Antibody variants against an HTH deoR-type domain-containing protein

The target was an HTH deoR-type domain-containing protein from Pediococcus.

Target sequence: MTFKERQALRKQATIELNLGNIGEYEKLMRKAREANPDYETPLEKFWGSNNVKVVKRRKMVKELVEAGWDKKEIIERCGATDTTIRKDIRILKEIGTIKDKQEIS

Starting antibody Fv, numbered sequentially along each chain: VH: QITLKESGPTLVKPTQTLTLTCTFSGFSFTTASIEISWIRQPPGKALEWLASIIYRVPPANNPSLKSRLTVTKDTSKNQVVLTMTNMDPVDTATYYCARTYRTGGRKSGFDVWGQGTLVTVSS VL: DIQMTQSPSSLSTSVGDRVTITCRASQGVRNALAWYQQKPGKAPKLLIYAASTLQSGVASRFSGSGSGTDFTFTISSLQPEDVATYFCQQYSSLRLTFGQGTKLEIK

Structure prediction before any mutation:
């Protein structure tokens, strides 16, 4: 399977996701990954996951961290576990999607 | 200058759905630094928080009102909309929208309020 | 659910007197506490937030103190325009709660 063929699968998967067809999205993304396991999708690159629920939660976490919310507040507002939110923040900092709080501007 | 204004019906029959609109100006609702809330006050009684909404985050609703509350936003119109189902005479109150903000992570109180709208639920 | 209990429920004093109102939270709220003034037919007005921070444009005779569960609101010298109901409010938890209010009157 060529790069163009894998890219076509990912484009179709995005269309399916935008239509709300999450099962078809995941099927197509898995097929593209199996053909080239080393390729990192835009969602993985920016959010650390292709899972729709995880990406949605991490978008919320980014927004709240950037507005100065602390972890306790984020946990309560998102309704997720402490472990889950700590992992989200750690991953988003590691991939550079959010800055560390103590980083000099 | 920052303003908020509530609009919607002032009379509602029991079991009907109430829809109120909060129209705001003088600030952008494009970050999680701003939170807009719905708060009501029955005549002669304490204020009760109903719901809050922030940019790109689902609303938080008062759990004592079960699933009667829906809050949505239309940032292109500078509006936040409250929908409250199955109205009852005990829901007669003045309904306010109000905002809070964060600066450097520090939360304010409700620094700007609408003038409020009295909603009467009666046959 | 964090309950806010104010004391007293009503108060009648003279112009120039020192007024003290207390607020107790059923759980610790750190400094996430605000005080509001409300006159009849009007929306609440924020006076103090973060337990002790005076809101911009609010007269310096108003002050707040406390942390955790016990909070005090003070008017150093009561003025005629201060006739109103005063509420405390915690914002430590997602479910925001308000005190029942203290009605302040002048003798």
């Amino acid at each position: 399977m060529t790069f163009k063929e894998r890219q076509a699968l990912r484009k179709q998967a995005t269309i399916e996701l935008n239509l709300g067809n999450i099962g078809e999205y995941e099927k197509l993304m898995r097929k593209a990954r199996e053909a080239n396991p080393d390729y990192e999708t835009p969602l993985e690159k920016f959010w650390g996951s292709n899972n729709v629920k995880v990406v949605k939660r991490r978008k919320m976490v980014k927004e709240l961290v950037e507005a100065g919310w602390d972890k306790k507040e984020i946990i309560e507002r998102c309704g997720a576990t402490d472990t889950t939110i700590r992992k989200d923040i750690r991953i988003l900092k590691e991939i550079g999607t959010i800055k560390d709080k103590q980083e000099i501007s | 200058q920052i303003t908020l204004k509530e609009s919607g019906p002032t009379l509602v029959k029991p079991t009907q759905t109430l829809t109120l609109t909060c129209t705001f100006s003088g600030f952008s609702f494009t970050t999680a630094s701003i939170e807009i809330s719905w708060i009501r006050q029955p005549p002669g009684k304490a204020l009760e928080w109903l719901a809050s909404i922030i940019y790109r985050v689902p609303p938080a609703n008062n759990p004592s009102l079960k699933s009667r509350l829906t809050v949505t936003k239309d940032t292109s119109k500078n509006q936040v909309v409250l929908t409250m189902t199955n109205m009852d005479p005990v829901d007669t109150a003045t309904y306010y929208c109000a905002r809070t903000y964060r600066t450097g992570g520090r939360k304010s109180g409700f620094d700007v309020w609408g003038q409020g709208t009295l909603v009467t639920v009666s046959s | 659910d964090i309950q806010m209990t104010q004391s007293p429920s009503s108060l009648s004093t003279s112009v120039g007197d020192r007024v003290t109102i207390t607020c107790r939270a059923s759980q610790g709220v750190r400094n996430a506490l605000a005080w509001y003034q409300q006159k009849p037919g009007k929306a609440p007005k924020l006076l103090i937030y973060a337990a002790s921070t005076l809101q911009s444009g609010v007269a310096s005779r108003f002050s707040g103190s406390g942390s955790g569960t016990d909070f005090t609101f003070t008017i150093s010298s009561l003025q005629p325009e201060d006739v109103a109901t005063y509420f405390c409010q915690q914002y430590s938890s997602l479910r925001l709660t308000f005190g029942q209010g203290t009605k302040l009157e002048i003798k």

All structures and changes in binding described here were computed, not measured.

The first variant carried heavy-chain Arg102Phe in CDR-H3, where the arginine lay against target Trp69 and formed a salt bridge with target Glu73. Predicted affinity fell sharply, and the starting antibody remained the template, the design on which further mutations were made. No reliable complex could be modelled. Phenylalanine can pack against a tryptophan but cannot pair with a glutamate, so the lost charge was a likely cause.

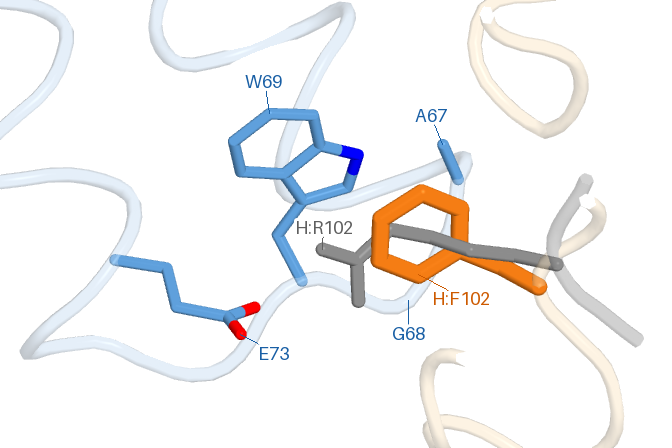
Heavy-chain Arg102Phe, with the old side chain in gray, the new one in orange, and target residues including Trp69 and Glu73 in blue. Throughout, dashed lines are the polar contacts of just the one model drawn; the text goes by what most predictions agree on, which may be fewer bonds.

The next variant combined heavy-chain Glu35Lys and Arg102Ile with light-chain Leu94Asn. Glu35 and Arg102 had formed salt bridges with target Arg77 and Glu73, respectively, while Leu94 touched target Glu76. Predicted binding was greatly reduced, and the antibody could not be placed with confidence. Giving up both salt bridges plausibly contributed, though the individual effects could not be separated.

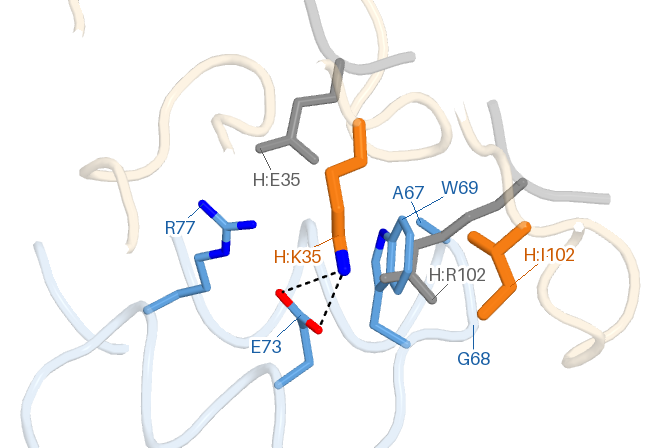
Heavy-chain Arg102Ile and Glu35Lys with target Trp69, Glu73 and Arg77.

Heavy-chain Ser33Arg in CDR-H1 and light-chain Ser92Asp in CDR-L3 replaced serines that only grazed target Ala67 and Glu76, respectively. The pair was predicted to strengthen binding and entered the template. Arg33 rested on target Ala67 and hydrogen-bonded to the backbone of target Glu66. Asp92 made little contact, but light-chain Arg30 gained a salt bridge to target Asp70. Either mutation could have been responsible.

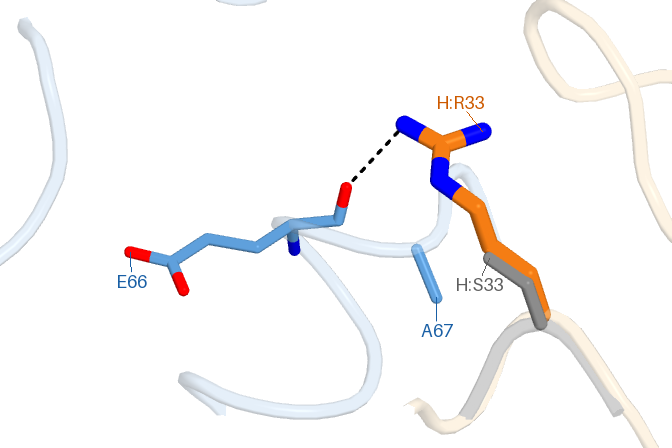
Heavy-chain Ser33Arg with target Glu66 and Ala67.

Heavy-chain Ala60Val enlarged a CDR-H2 residue lying against target Arg77, while light-chain Asp92Lys reversed a charge near target Glu76. This variant was predicted to bind more weakly. Val60 kept the packing, but Lys92 found no steady partner and light-chain Arg30 lost its salt bridge, suggesting that the charge reversal disturbed the light chain's fit.

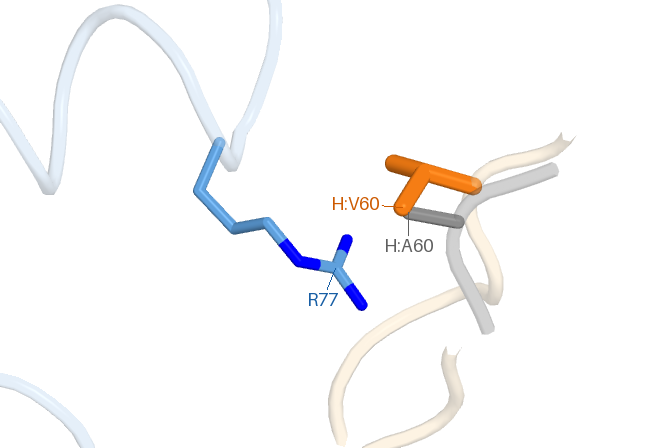
Heavy-chain Ala60Val beside target Arg77.

Light-chain Leu94Tyr changed a CDR-L3 residue that met target Glu76 through packing and a backbone hydrogen bond. Predicted binding was essentially unchanged, so leucine stayed. The tyrosine kept those contacts and reached target Arg77, and light-chain Ser93 gained a hydrogen bond to target Glu76. However, heavy-chain Glu35, Ile54 and Val57 lost contacts with that arginine, so gains and losses may have cancelled.

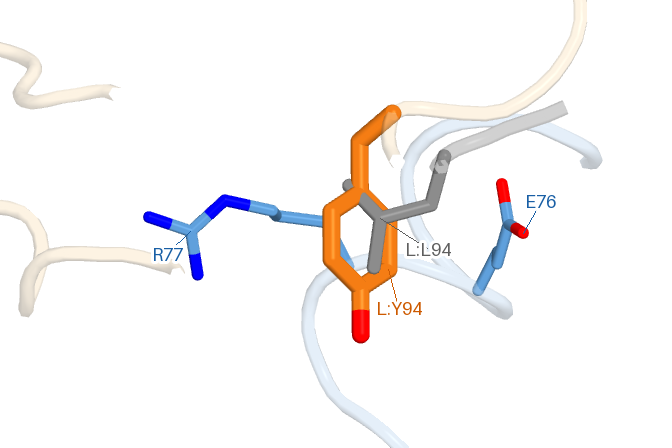
Light-chain Leu94Tyr with target Glu76 and Arg77.

Heavy-chain Tyr55His and Gly104Arg came next. The tyrosine leaned on target Glu63, whereas the glycine had no lasting contact. Predicted affinity stayed about level, and neither mutation was kept. His55 only brushed the glutamate and Arg104 found no partner, which suggested that neither position contributed much.

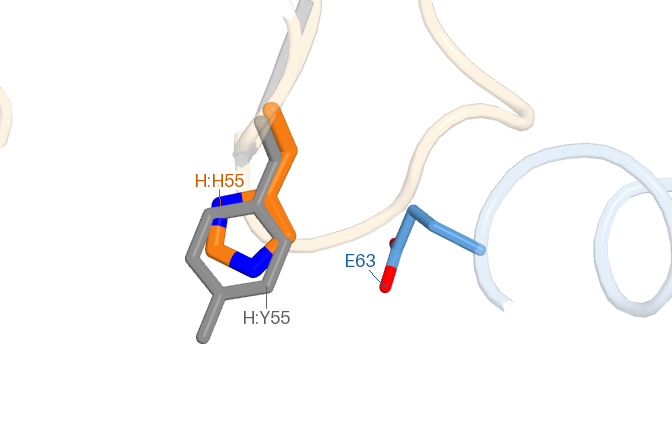
Heavy-chain Tyr55His beside target Glu63.

Heavy-chain Arg33Gly removed the side chain that touched target Ala67 and bonded to the backbone of target Glu66. Predicted affinity rose, and this variant became the template. Gly33 hardly met the target, but contacts shifted elsewhere. Heavy-chain Val57 reached target Glu63, light-chain Ser93 hydrogen-bonded to target Glu76, and light-chain Leu94 met target Trp69, while heavy-chain Ala32 lost contacts and Glu35 lost its salt bridge. Glycine's small size or flexibility may have let the antibody settle differently, outweighing the lost bonds.

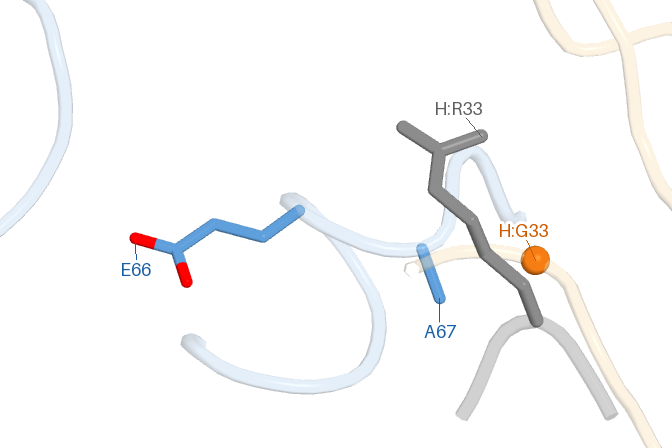
Heavy-chain Arg33Gly with target Glu66 and Ala67.

Heavy-chain Glu35Val was then joined by light-chain Arg30Gln and Ser93His. Glu35 now only grazed target Trp69, Arg30 in CDR-L1 paired with target Asp70 and lay against target Lys72, and Ser93 bonded to target Glu76. The combination was expected to hurt badly. It gave no dependable structure, but the loss of the light chain's polar contacts was a reasonable explanation.

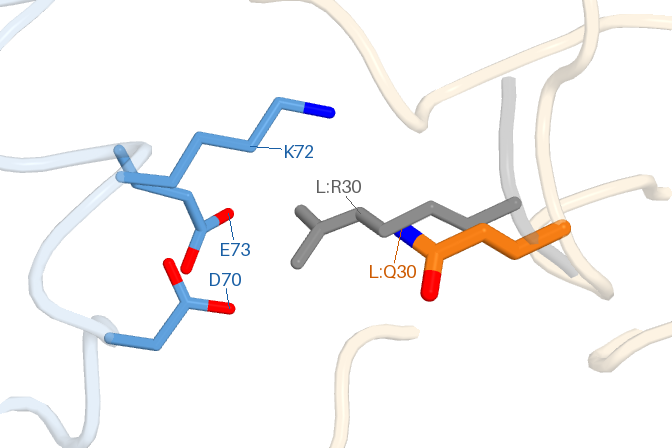
Light-chain Arg30Gln with target Asp70, Lys72 and Glu73.

Another variant carried heavy-chain Glu35Ile and Ala60Trp with light-chain Ser93Arg. The old residues, in that order, brushed target Trp69, rested on target Arg77 and bonded to target Glu76. Predicted binding was reduced, even though Trp60 packed against target Trp69 and Arg77 and heavy-chain Lys107 gained a salt bridge to target Glu73. Arg93 lost the hydrogen bond and put a positive charge near target Lys72, which may have outweighed those gains.

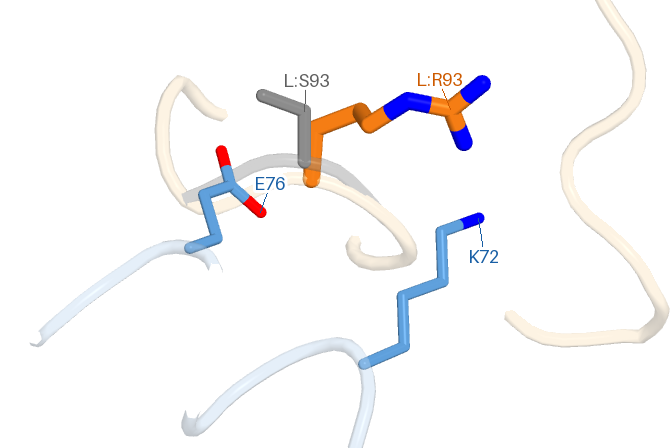
Light-chain Ser93Arg with target Lys72 and Glu76.

Heavy-chain Gly33Asp and Gly105Leu added side chains where glycines skimmed target Ala67 and Gly68, and light-chain Ser93Lys replaced the serine bonded to target Glu76. Predicted affinity dropped steeply, leaving no trustworthy model of the complex. Crowding at the former glycines or repulsion between the new lysine and target Lys72 could each have played a part.

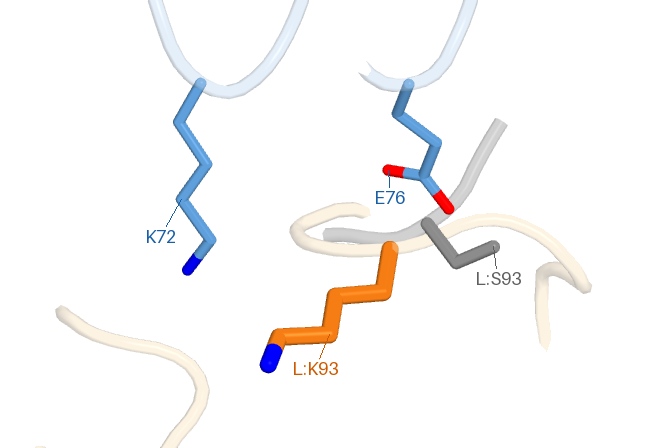
Light-chain Ser93Lys with target Lys72 and Glu76.

Heavy-chain Gly33Ile and Glu35Val, at positions with only glancing contacts, were combined with light-chain Asp92Phe. In this template, Asp92 held target Lys72 through a salt bridge and a backbone hydrogen bond. The variant was predicted to bind far more weakly. The new side chains packed against target Ala67, Trp69 and Lys72, respectively, and the backbone bond survived, but the salt bridges from light-chain positions 92 and 30 disappeared. Hydrophobic contact apparently could not replace charge pairing.

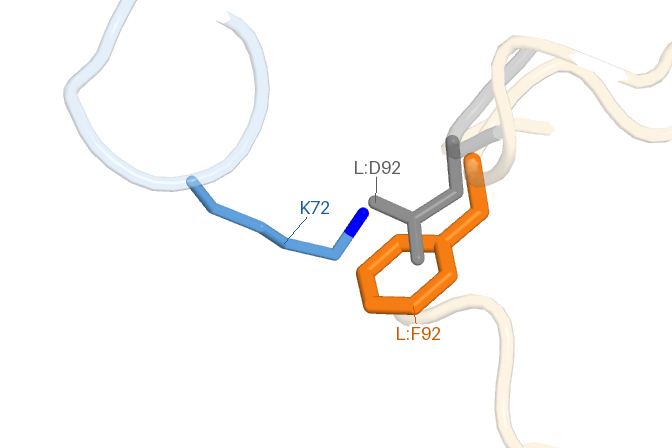
Light-chain Asp92Phe beside target Lys72.

Heavy-chain Arg56Glu altered a CDR-H2 residue lying against target Glu63, and light-chain Asp92Ser removed the charged partner of target Lys72. Together they were predicted to weaken binding greatly, and no clear binding arrangement emerged. Placing one glutamate beside another probably added repulsion to the cost of a missing salt bridge.

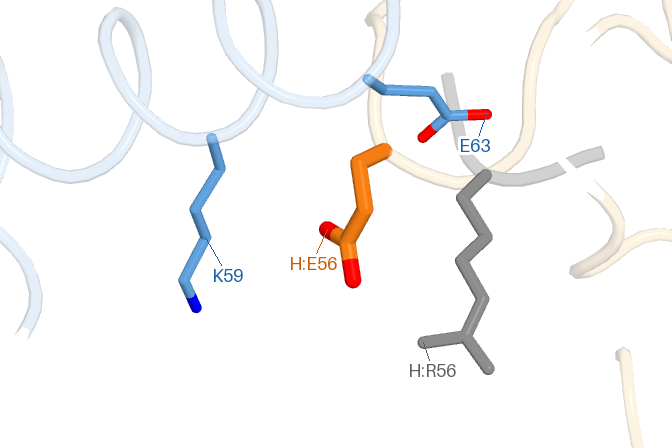
Heavy-chain Arg56Glu with target Lys59 and Glu63.

Heavy-chain Ala60Arg was paired with light-chain Arg30Val. The alanine had touched target Arg77, and the light-chain arginine had engaged target Asp70 and Lys72. Predicted affinity fell. Arg60 still lay against target Arg77 despite their like charges, while Val30 made no steady contact. A short, neutral side chain cannot pair with an aspartate, which likely explained part of the decline.

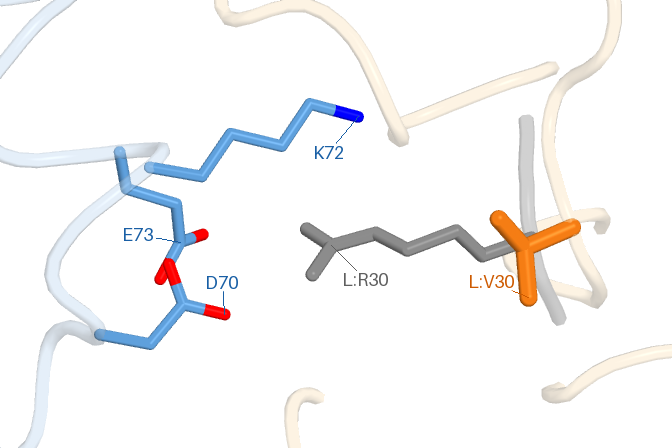
Light-chain Arg30Val with target Asp70, Lys72 and Glu73.

Light-chain Asp92Gly, made alone, replaced the residue that held target Lys72 by a salt bridge and a backbone hydrogen bond. Predicted binding was severely reduced. Gly92 scarcely reached the lysine, and its neighbours suffered too: Ser93 lost its bond to target Glu76, and Leu94 its packing against target Trp69. This variant isolated the importance of Asp92, which seemed to anchor CDR-L3 on the target.

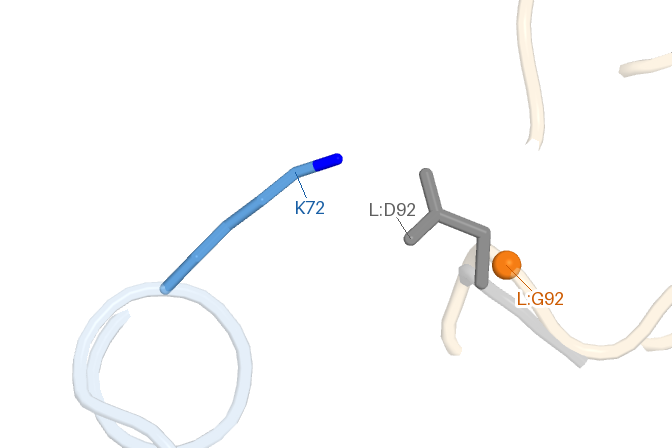
Light-chain Asp92Gly beside target Lys72.

Heavy-chain Ala60Arg returned, this time with light-chain Ser93Gly, changing the residues that touched target Arg77 and bonded to target Glu76. The pair was expected to hurt. Arg60 now only grazed target Trp69, and Gly93 had no hydroxyl for the hydrogen bond. Either lost contact could have accounted for the result.

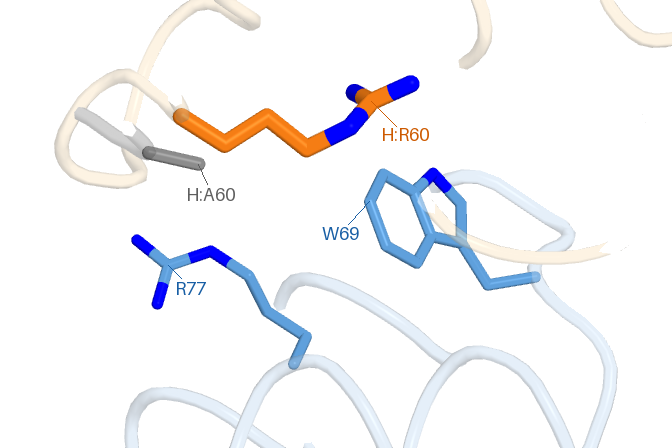
Heavy-chain Ala60Arg with target Trp69 and Arg77.

Light-chain Asp92Ser and Leu94Gly trimmed both the partner of target Lys72 and the leucine nestled against target Trp69, Glu76 and Arg77. Predicted affinity fell a long way. Ser92 made only faint contacts, Gly94 kept just the backbone bond to target Glu76, and light-chain Arg30 lost its salt bridge. Heavy-chain Glu35 paired with target Arg77 again, but that was apparently too little to offset the light chain's losses.

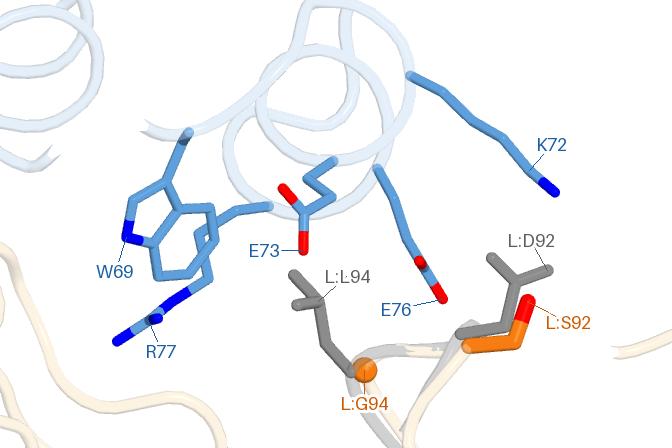
Light-chain Leu94Gly and Asp92Ser with target Trp69, Lys72, Glu76 and Arg77.

Heavy-chain Arg56Lys and Ala60Asn were combined with light-chain Ala32Lys in CDR-L1. Arg56 had rested on target Glu63 and Ala60 on target Arg77, while Ala32 had no steady contact. This variant was predicted to bind more tightly and became the template. Lys56 and Asn60 kept the same partners, and Lys32 brushed target Asp70. Heavy-chain Ile54 gained packing against target Trp69, as did light-chain Asp92 and Leu94 against target Lys72 and Glu73, respectively. A closer fit and extra positive charge near the target aspartate may have helped, but no single mutation could be credited.

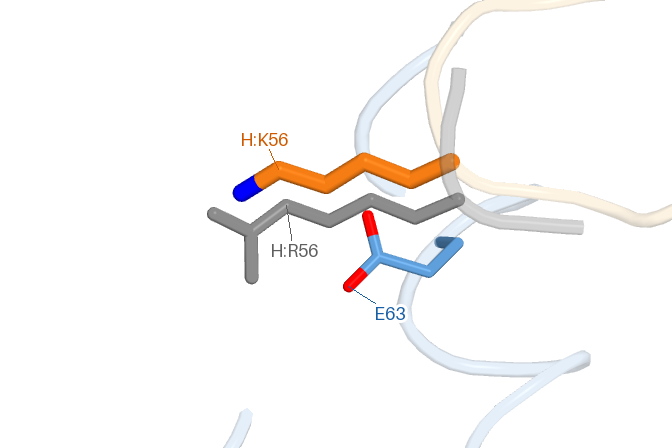
Heavy-chain Arg56Lys beside target Glu63.

Heavy-chain Pro58Ile changed a CDR-H2 residue with a backbone hydrogen bond to target Arg77, and light-chain Arg30His replaced the partner of target Asp70. The mutations were predicted to weaken binding. Ile58 kept the bond and touched target Met60, but His30 had no stable contact, and heavy-chain Ile54 and Val57 lost packing against target Trp69 and Leu64. The missing salt bridge, a loop reshaped without its proline, or both may have been to blame.

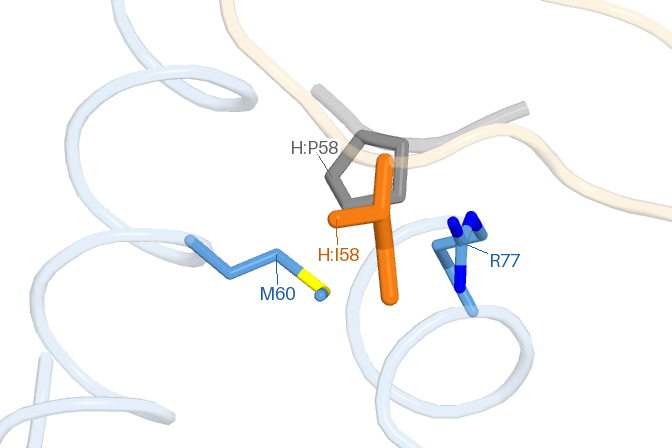
Heavy-chain Pro58Ile with target Met60 and Arg77.

The best design overall carried heavy-chain Ser33Gly, Arg56Lys and Ala60Asn with light-chain Ala32Lys and Ser92Asp. It was predicted to bind far more tightly than the starting antibody, and its interface was modelled with moderate confidence.

Final sequence: VH: QITLKESGPTLVKPTQTLTLTCTFSGFSFTTAGIEISWIRQPPGKALEWLASIIYKVPPNNNPSLKSRLTVTKDTSKNQVVLTMTNMDPVDTATYYCARTYRTGGRKSGFDVWGQGTLVTVSS VL: DIQMTQSPSSLSTSVGDRVTITCRASQGVRNKLAWYQQKPGKAPKLLIYAASTLQSGVASRFSGSGSGTDFTFTISSLQPEDVATYFCQQYDSLRLTFGQGTKLEIK

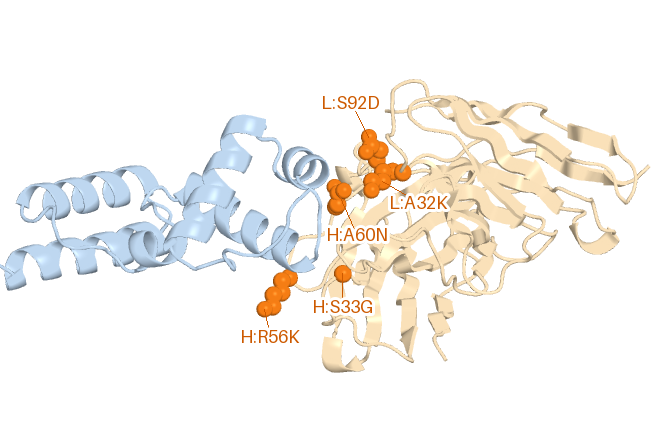
The whole final complex, with the target in pale blue, the antibody in pale orange, and side chains that differ from the start as orange spheres.

The predictions favored a binder that matched the charges from target Asp70 to Glu73. The clearest evidence, from single mutations, supported arginine at heavy-chain 102 for target Glu73 and Trp69, and aspartate at light-chain 92 for target Lys72. Combined mutations also pointed to arginine at light-chain 30 for target Asp70, serine at light-chain 93 for target Glu76, and a sizeable side chain at light-chain 94, where leucine and tyrosine fared alike.

On the heavy chain, the predictions preferred glycine at 33. In the best design, hydrophobic Ile54 and Val57 covered target Trp69, Met60 and Leu64, Lys56 lay against target Glu63, and Pro58 and Asn60 met target Arg77. The models argued against removing the key salt bridges, placing positive charge at light-chain 92 or 93, or making heavy-chain 56 acidic, although those added charges were only tried in combinations. Extra hydrophobic packing did not rescue predicted binding when the light chain's polar contacts were lost.